The target is a Bacterial toxin 34 domain-containing protein from Oscillatoriales, possibly a single domain of it.

Target sequence: MPSPGNQADTEIVAQAHALIQAGQAPTMRDALKILMQEAKRNRDMERQQRIKATQKAKDCRRSRQSHDKK

Starting minibinder: MSIAELKAFSESLVETAKIILEYNKRKLGASKKSKRLERFLARAERRIETYSKELLAYVDKIVALGYYPPGGELGRKINRVSEVIDVLD

All structures and binding outcomes here are computed predictions, not measurements.

## Step 1: D89->E

The binder's C-terminal D89 hydrogen-bonds to the backbone of target M28 and R29 and forms a salt bridge with R62. Glutamate ranks about the same, so the starting design remains the incumbent. E89 keeps these bonds and also touches target T27, suggesting that the site accommodates either acid.

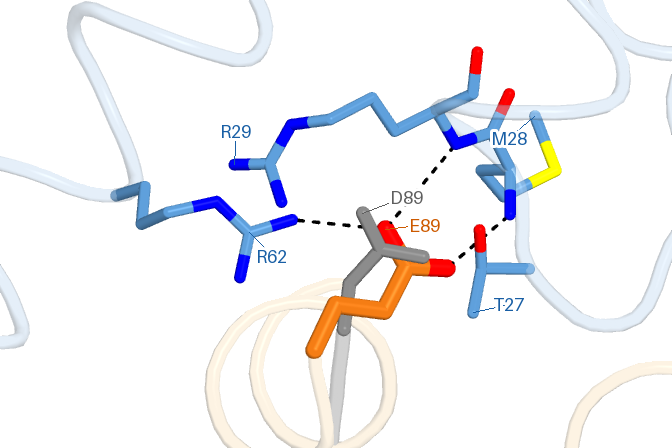
D89->E, with the old side chain gray, the new one orange, and target T27, M28, R29 and R62 blue. Here and below, any dashes link polar atoms that lie close in one sampled model; the text goes by what most predictions agree on, which may be fewer bonds.

## Step 2: I19->F

Binder I19, in helix 1, rests against target I20 and Q21. With phenylalanine, the design ranks far lower and is dropped. The model cannot place it reliably; the aromatic ring may be too bulky here.

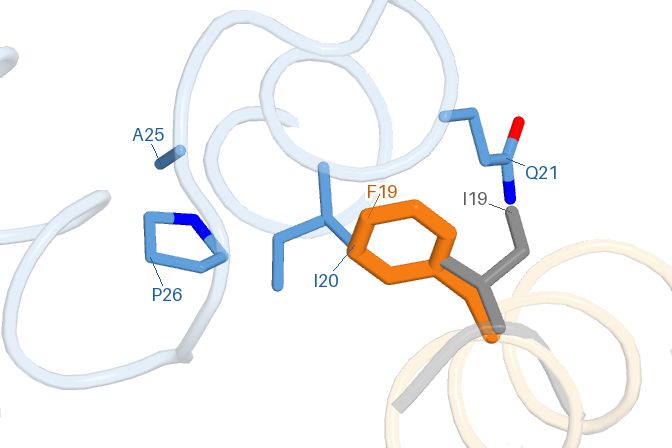
I19->F superimposed on the earlier pose, with target I20, Q21, A25 and P26.

## Step 3: I20->N

The binder's I20 makes a hydrophobic contact with the target's own I20. Asparagine is expected to hurt badly and is not kept. No dependable binding arrangement emerges, plausibly because a polar amide is a poor partner for isoleucine.

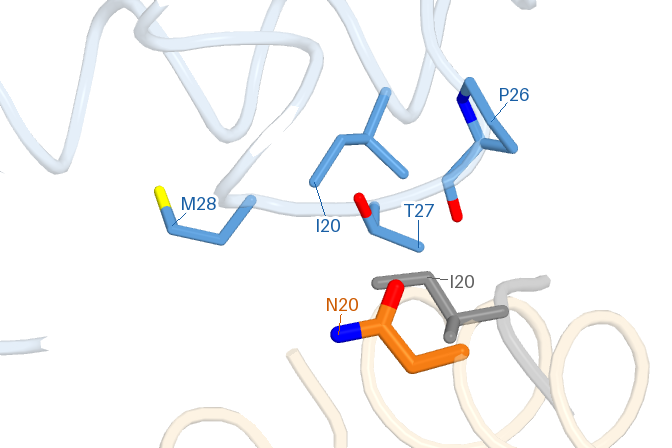
Binder I20->N, with target I20, P26, T27 and M28.

## Step 4: G75->E

G75, in binder helix 3, has no consistent target contact. The glutamate variant ranks higher and becomes the incumbent. E75 does not engage the target either, although binder F40 now meets target D68. Replacing glycine may stabilize the helix, an indirect effect the contacts cannot confirm.

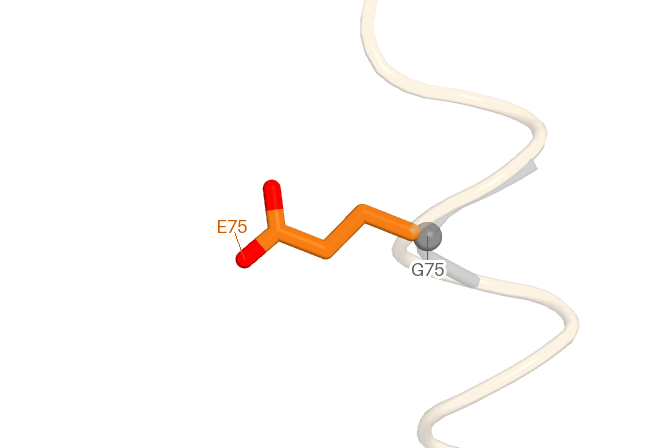
G75->E, with no target residue near enough to show.

## Step 5: E15->M, I20->A, D86->M

Binder E15 and I20 lie against target Q21 and I20 respectively, while D86 in helix 3 forms salt bridges with target K58 and R61. By the model, the triple mutant is far less likely to bind, and the incumbent stands. Its placement is uncertain. Lost charge pairing or reduced hydrophobic packing could be responsible, but neither is tested alone.

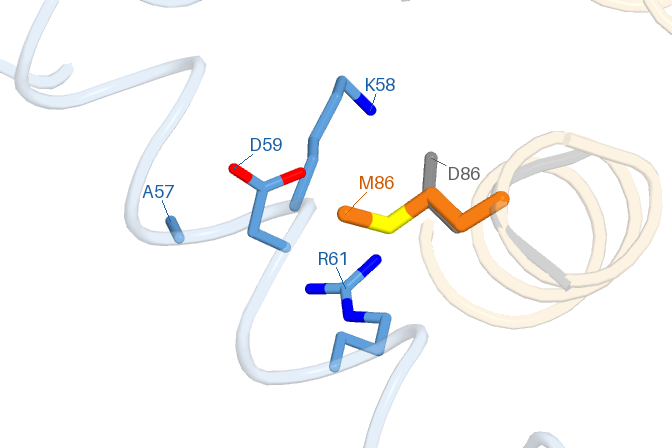
D86->M superimposed on the earlier pose, with target A57, K58, D59 and R61.

## Step 6: F40->Y, N79->K, D89->E

In the binder, helix 2's F40 touches target D68, N79 grazes target R61, and D89 engages target M28, R29 and R62. The combination ranks lower and is discarded. E89 pairs with target R62 and binder S12 gains a hydrogen bond to target H17, but Y40 and K79 hold no lasting contact, and binder D86 loses some packing. Since D89->E was neutral earlier, the other mutations are likelier causes; lysine may be repelled by target R61.

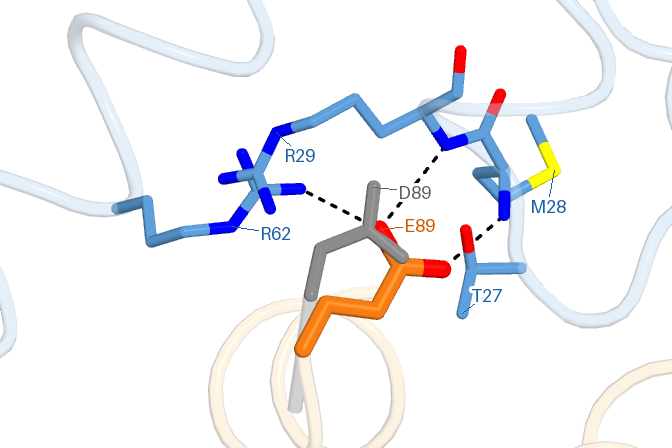
D89->E, with target T27, M28, R29 and R62.

## Step 7: Y23->L, E83->Q

Binder Y23 covers the target loop at P26 and T27, and binder E83 leans on target R61. Together these mutations are expected to hurt severely, and neither is retained. The complex is poorly defined. Removing a ring that suits proline, or a negative charge beside arginine, could explain this.

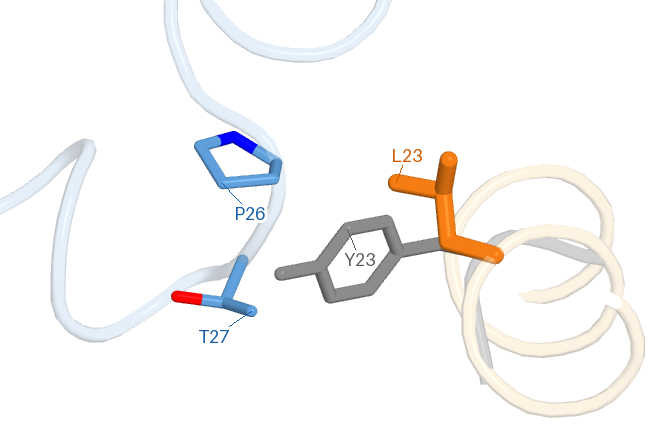
Y23->L overlaid on the earlier pose, with target P26 and T27.

## Step 8: L6->Y, D89->E

L6, early in binder helix 1, makes no regular target contact, whereas D89 sits against target M28, R29 and R62. The model finds this pair more likely to bind, and both mutations join the incumbent. E89 adds packing with target T27, another hydrogen bond to R29 and a salt bridge to R62; Y6 gains no stable contact. The longer acid may help, but its earlier neutrality suggests a role for Y6 or for the combination.

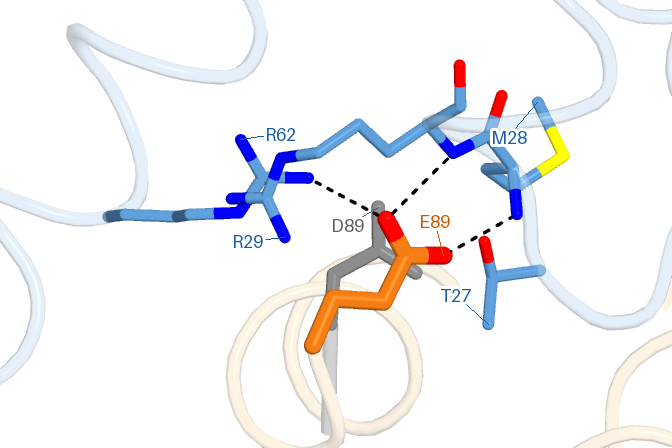
D89->E beside target T27, M28, R29 and R62.

## Step 9: I19->L, D86->L

Binder I19 contacts target I20 and Q21, and binder D86 pairs with target K58 and R61. Two leucines rank far below the incumbent and are rejected. The binding geometry is unresolved. Leucine cannot form salt bridges, a likely cost, though the altered shape at position 19 may also matter.

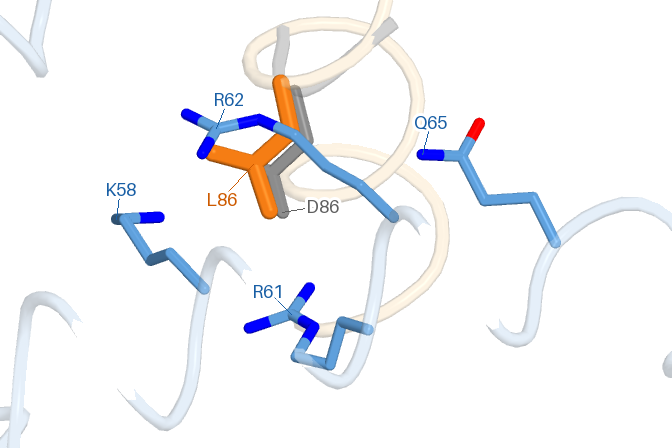
D86->L overlaid on the earlier pose, with target K58, R61, R62 and Q65.

## Step 10: V14->T

V14 lies in binder helix 1 without a consistent target partner. Threonine makes binding far less likely, by the model, so valine stays. The variant has no reliable docking position, and contacts do not explain the loss. A hydroxyl group might disturb the binder's own hydrophobic packing.

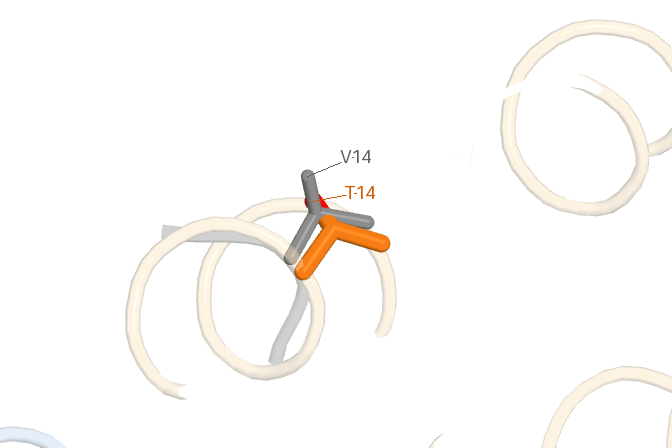
V14->T overlaid on the earlier pose, with no target residue near enough to show.

## Step 11: R26->K, E89->N

Binder R26 has no persistent target contact, while E89 holds target T27, M28, R29 and R62. This variant ranks much lower and is set aside. K26 remains unengaged, and N89 keeps only the interactions with target M28. The shorter, neutral side chain probably weakens the terminal anchor, although an effect of K26 is not excluded.

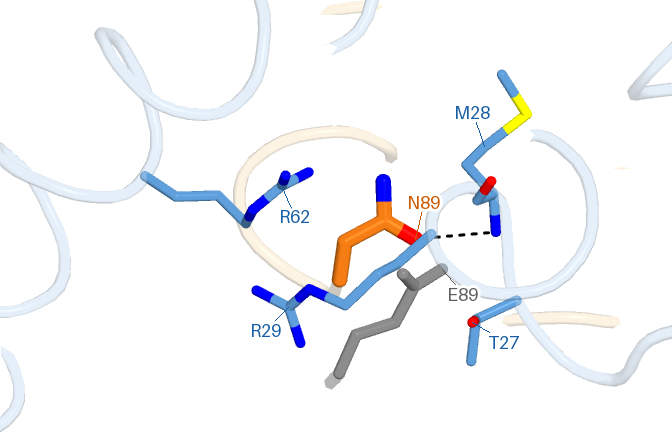
E89->N, with target T27, M28, R29 and R62.

## Step 12: I19->F, E83->L, D86->M

On the binder, I19 meets target I20 and Q21, E83 brushes target R61, and D86 bridges to target K58 and R61. The three mutations are expected to hurt greatly, leaving the incumbent in place. No trustworthy arrangement is predicted. I19->F was already damaging alone, and removing two acids from a basic patch may compound that.

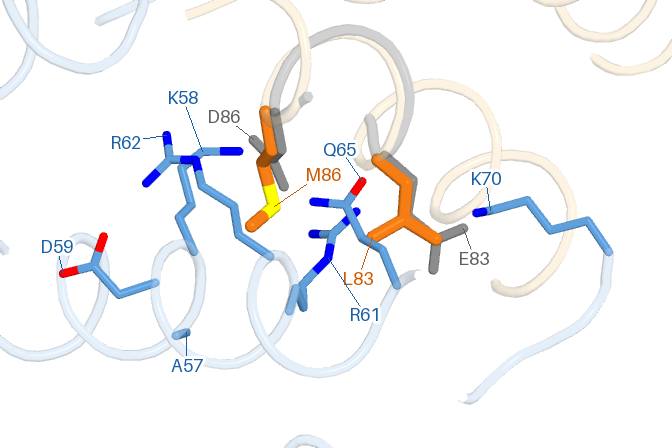
D86->M and E83->L superimposed on the earlier pose, with target A57, K58, D59, R61, R62, Q65 and K70.

## Step 13: E75->D, S82->E, V87->A

Along binder helix 3, E75 has no regular target partner, S82 skims target R61, and V87 rests on target Q65. The variant ranks higher and takes over as incumbent. D75 remains unengaged, E82 lightly touches target V13 and R61, A87 still meets target Q65, and binder N79 gains a hydrogen bond to target R61. Added negative charge or a closer fit around alanine may help, but the credit cannot be divided.

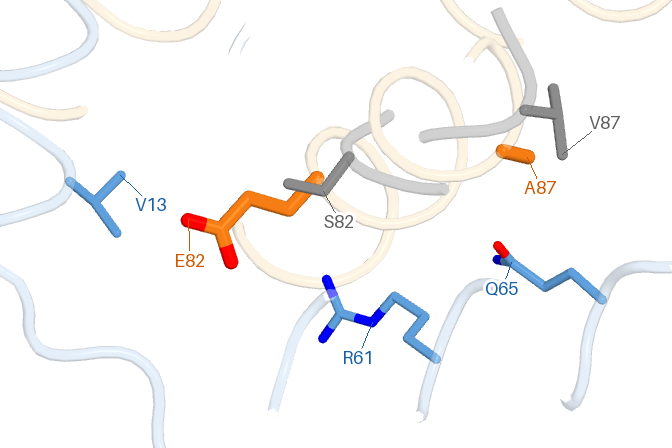
V87->A and S82->E, with target V13, R61 and Q65.

## Step 14: L13->F, E89->Q

Binder L13 sits against target H17, and binder E89 engages target T27, M28, R29, R62 and K69. The double mutant is much less likely to bind, by the model, and is dropped. Its contacts cannot be read with confidence. Glutamine preserves length but removes the charge that pairs with target R62, while phenylalanine may crowd target H17.

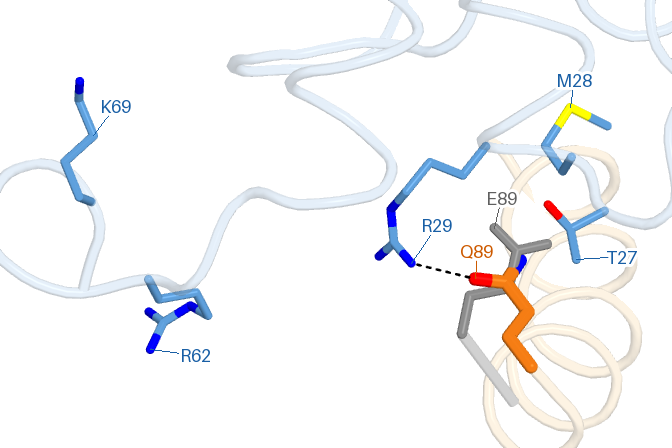
E89->Q, with target T27, M28, R29, R62 and K69.

## Step 15: F40->K, V59->I, E89->N

In binder helix 2, F40 touches target D68 and V59 has no lasting target contact; E89 links the target's T27–R29 segment with R62 and K69. The result ranks far lower, and the incumbent holds. The model settles on no clear complex. Neutralizing position 89 is again a plausible cause, as is putting a charge where F40 may support the fold.

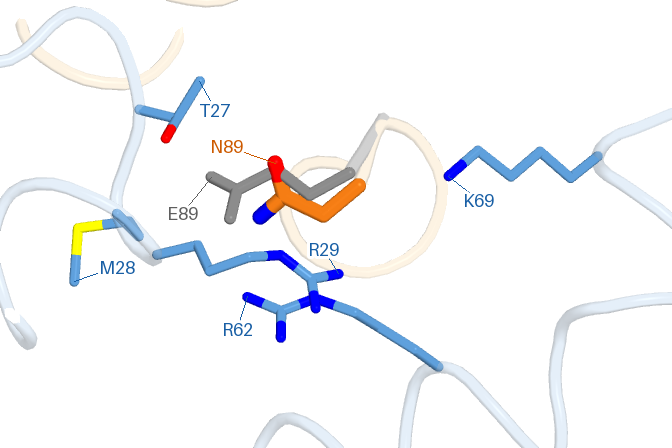
E89->N overlaid on the earlier pose, with target T27, M28, R29, R62 and K69.

## Step 16: F9->T, E83->Y

Binder F9 nestles among target T10, V13, A14 and H17, while binder E83 contacts target R61 and Q65. These mutations are expected to hurt substantially and are not adopted. Y83 still reaches both partners, but T9 loses its hold, and contacts from binder M1, S12 and N79 to target T10, H17 and R61, respectively, disappear. Loss of the F9 ring seems the likelier cause, though it is not isolated.

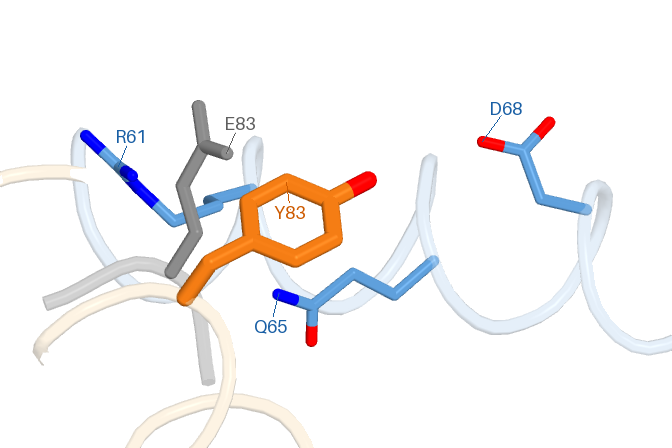
E83->Y, with target R61, Q65 and D68.

## Final design

The design from step 13 is the best overall and ranks far higher than the start. It carries L6->Y, G75->D (by way of glutamate), S82->E, V87->A and D89->E.

Final sequence: MSIAEYKAFSESLVETAKIILEYNKRKLGASKKSKRLERFLARAERRIETYSKELLAYVDKIVALGYYPPGGELDRKINRVEEVIDALE

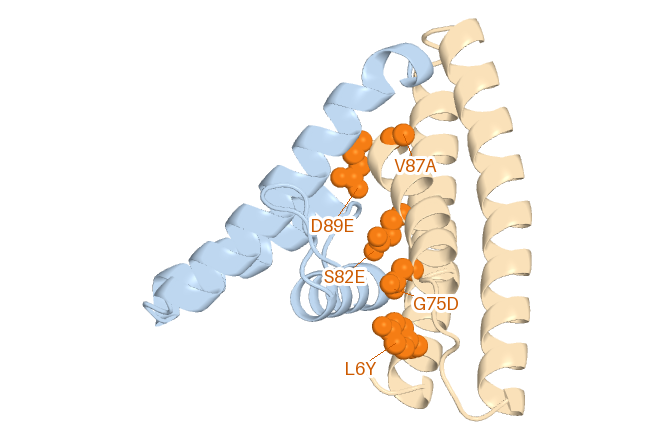
The final complex, with the target pale blue, the binder pale orange, and side chains that differ from the start as orange spheres.

## What the target wants

The predictions favor a binder with a largely hydrophobic face on helix 1 and an acidic face on helix 3. In helix 1, aromatic F9 lies along the target helix from T10 to H17, and Y23 covers target P26 and T27. Between them, aliphatic L13, I19 and I20 meet target H17, I20 and Q21, while the small polar S12 and T16 hydrogen-bond to target Q21.

Opposite target K58, R61 and R62, the model prefers acids: aspartate at binder position 86, and glutamate or aspartate at 89, which also grips the backbone of target M28 and R29. Every variant neutralizing either position ranks far lower, although each carries other mutations. Alanine suffices at binder position 87, and an acid at 75 is favored over glycine despite making no direct contact.

In the binder, the predictions argue most directly against phenylalanine at 19 and the polar substitutions at 14 and 20. Combined mutations also caution against shrinking F9 or removing the charges at 86 and 89.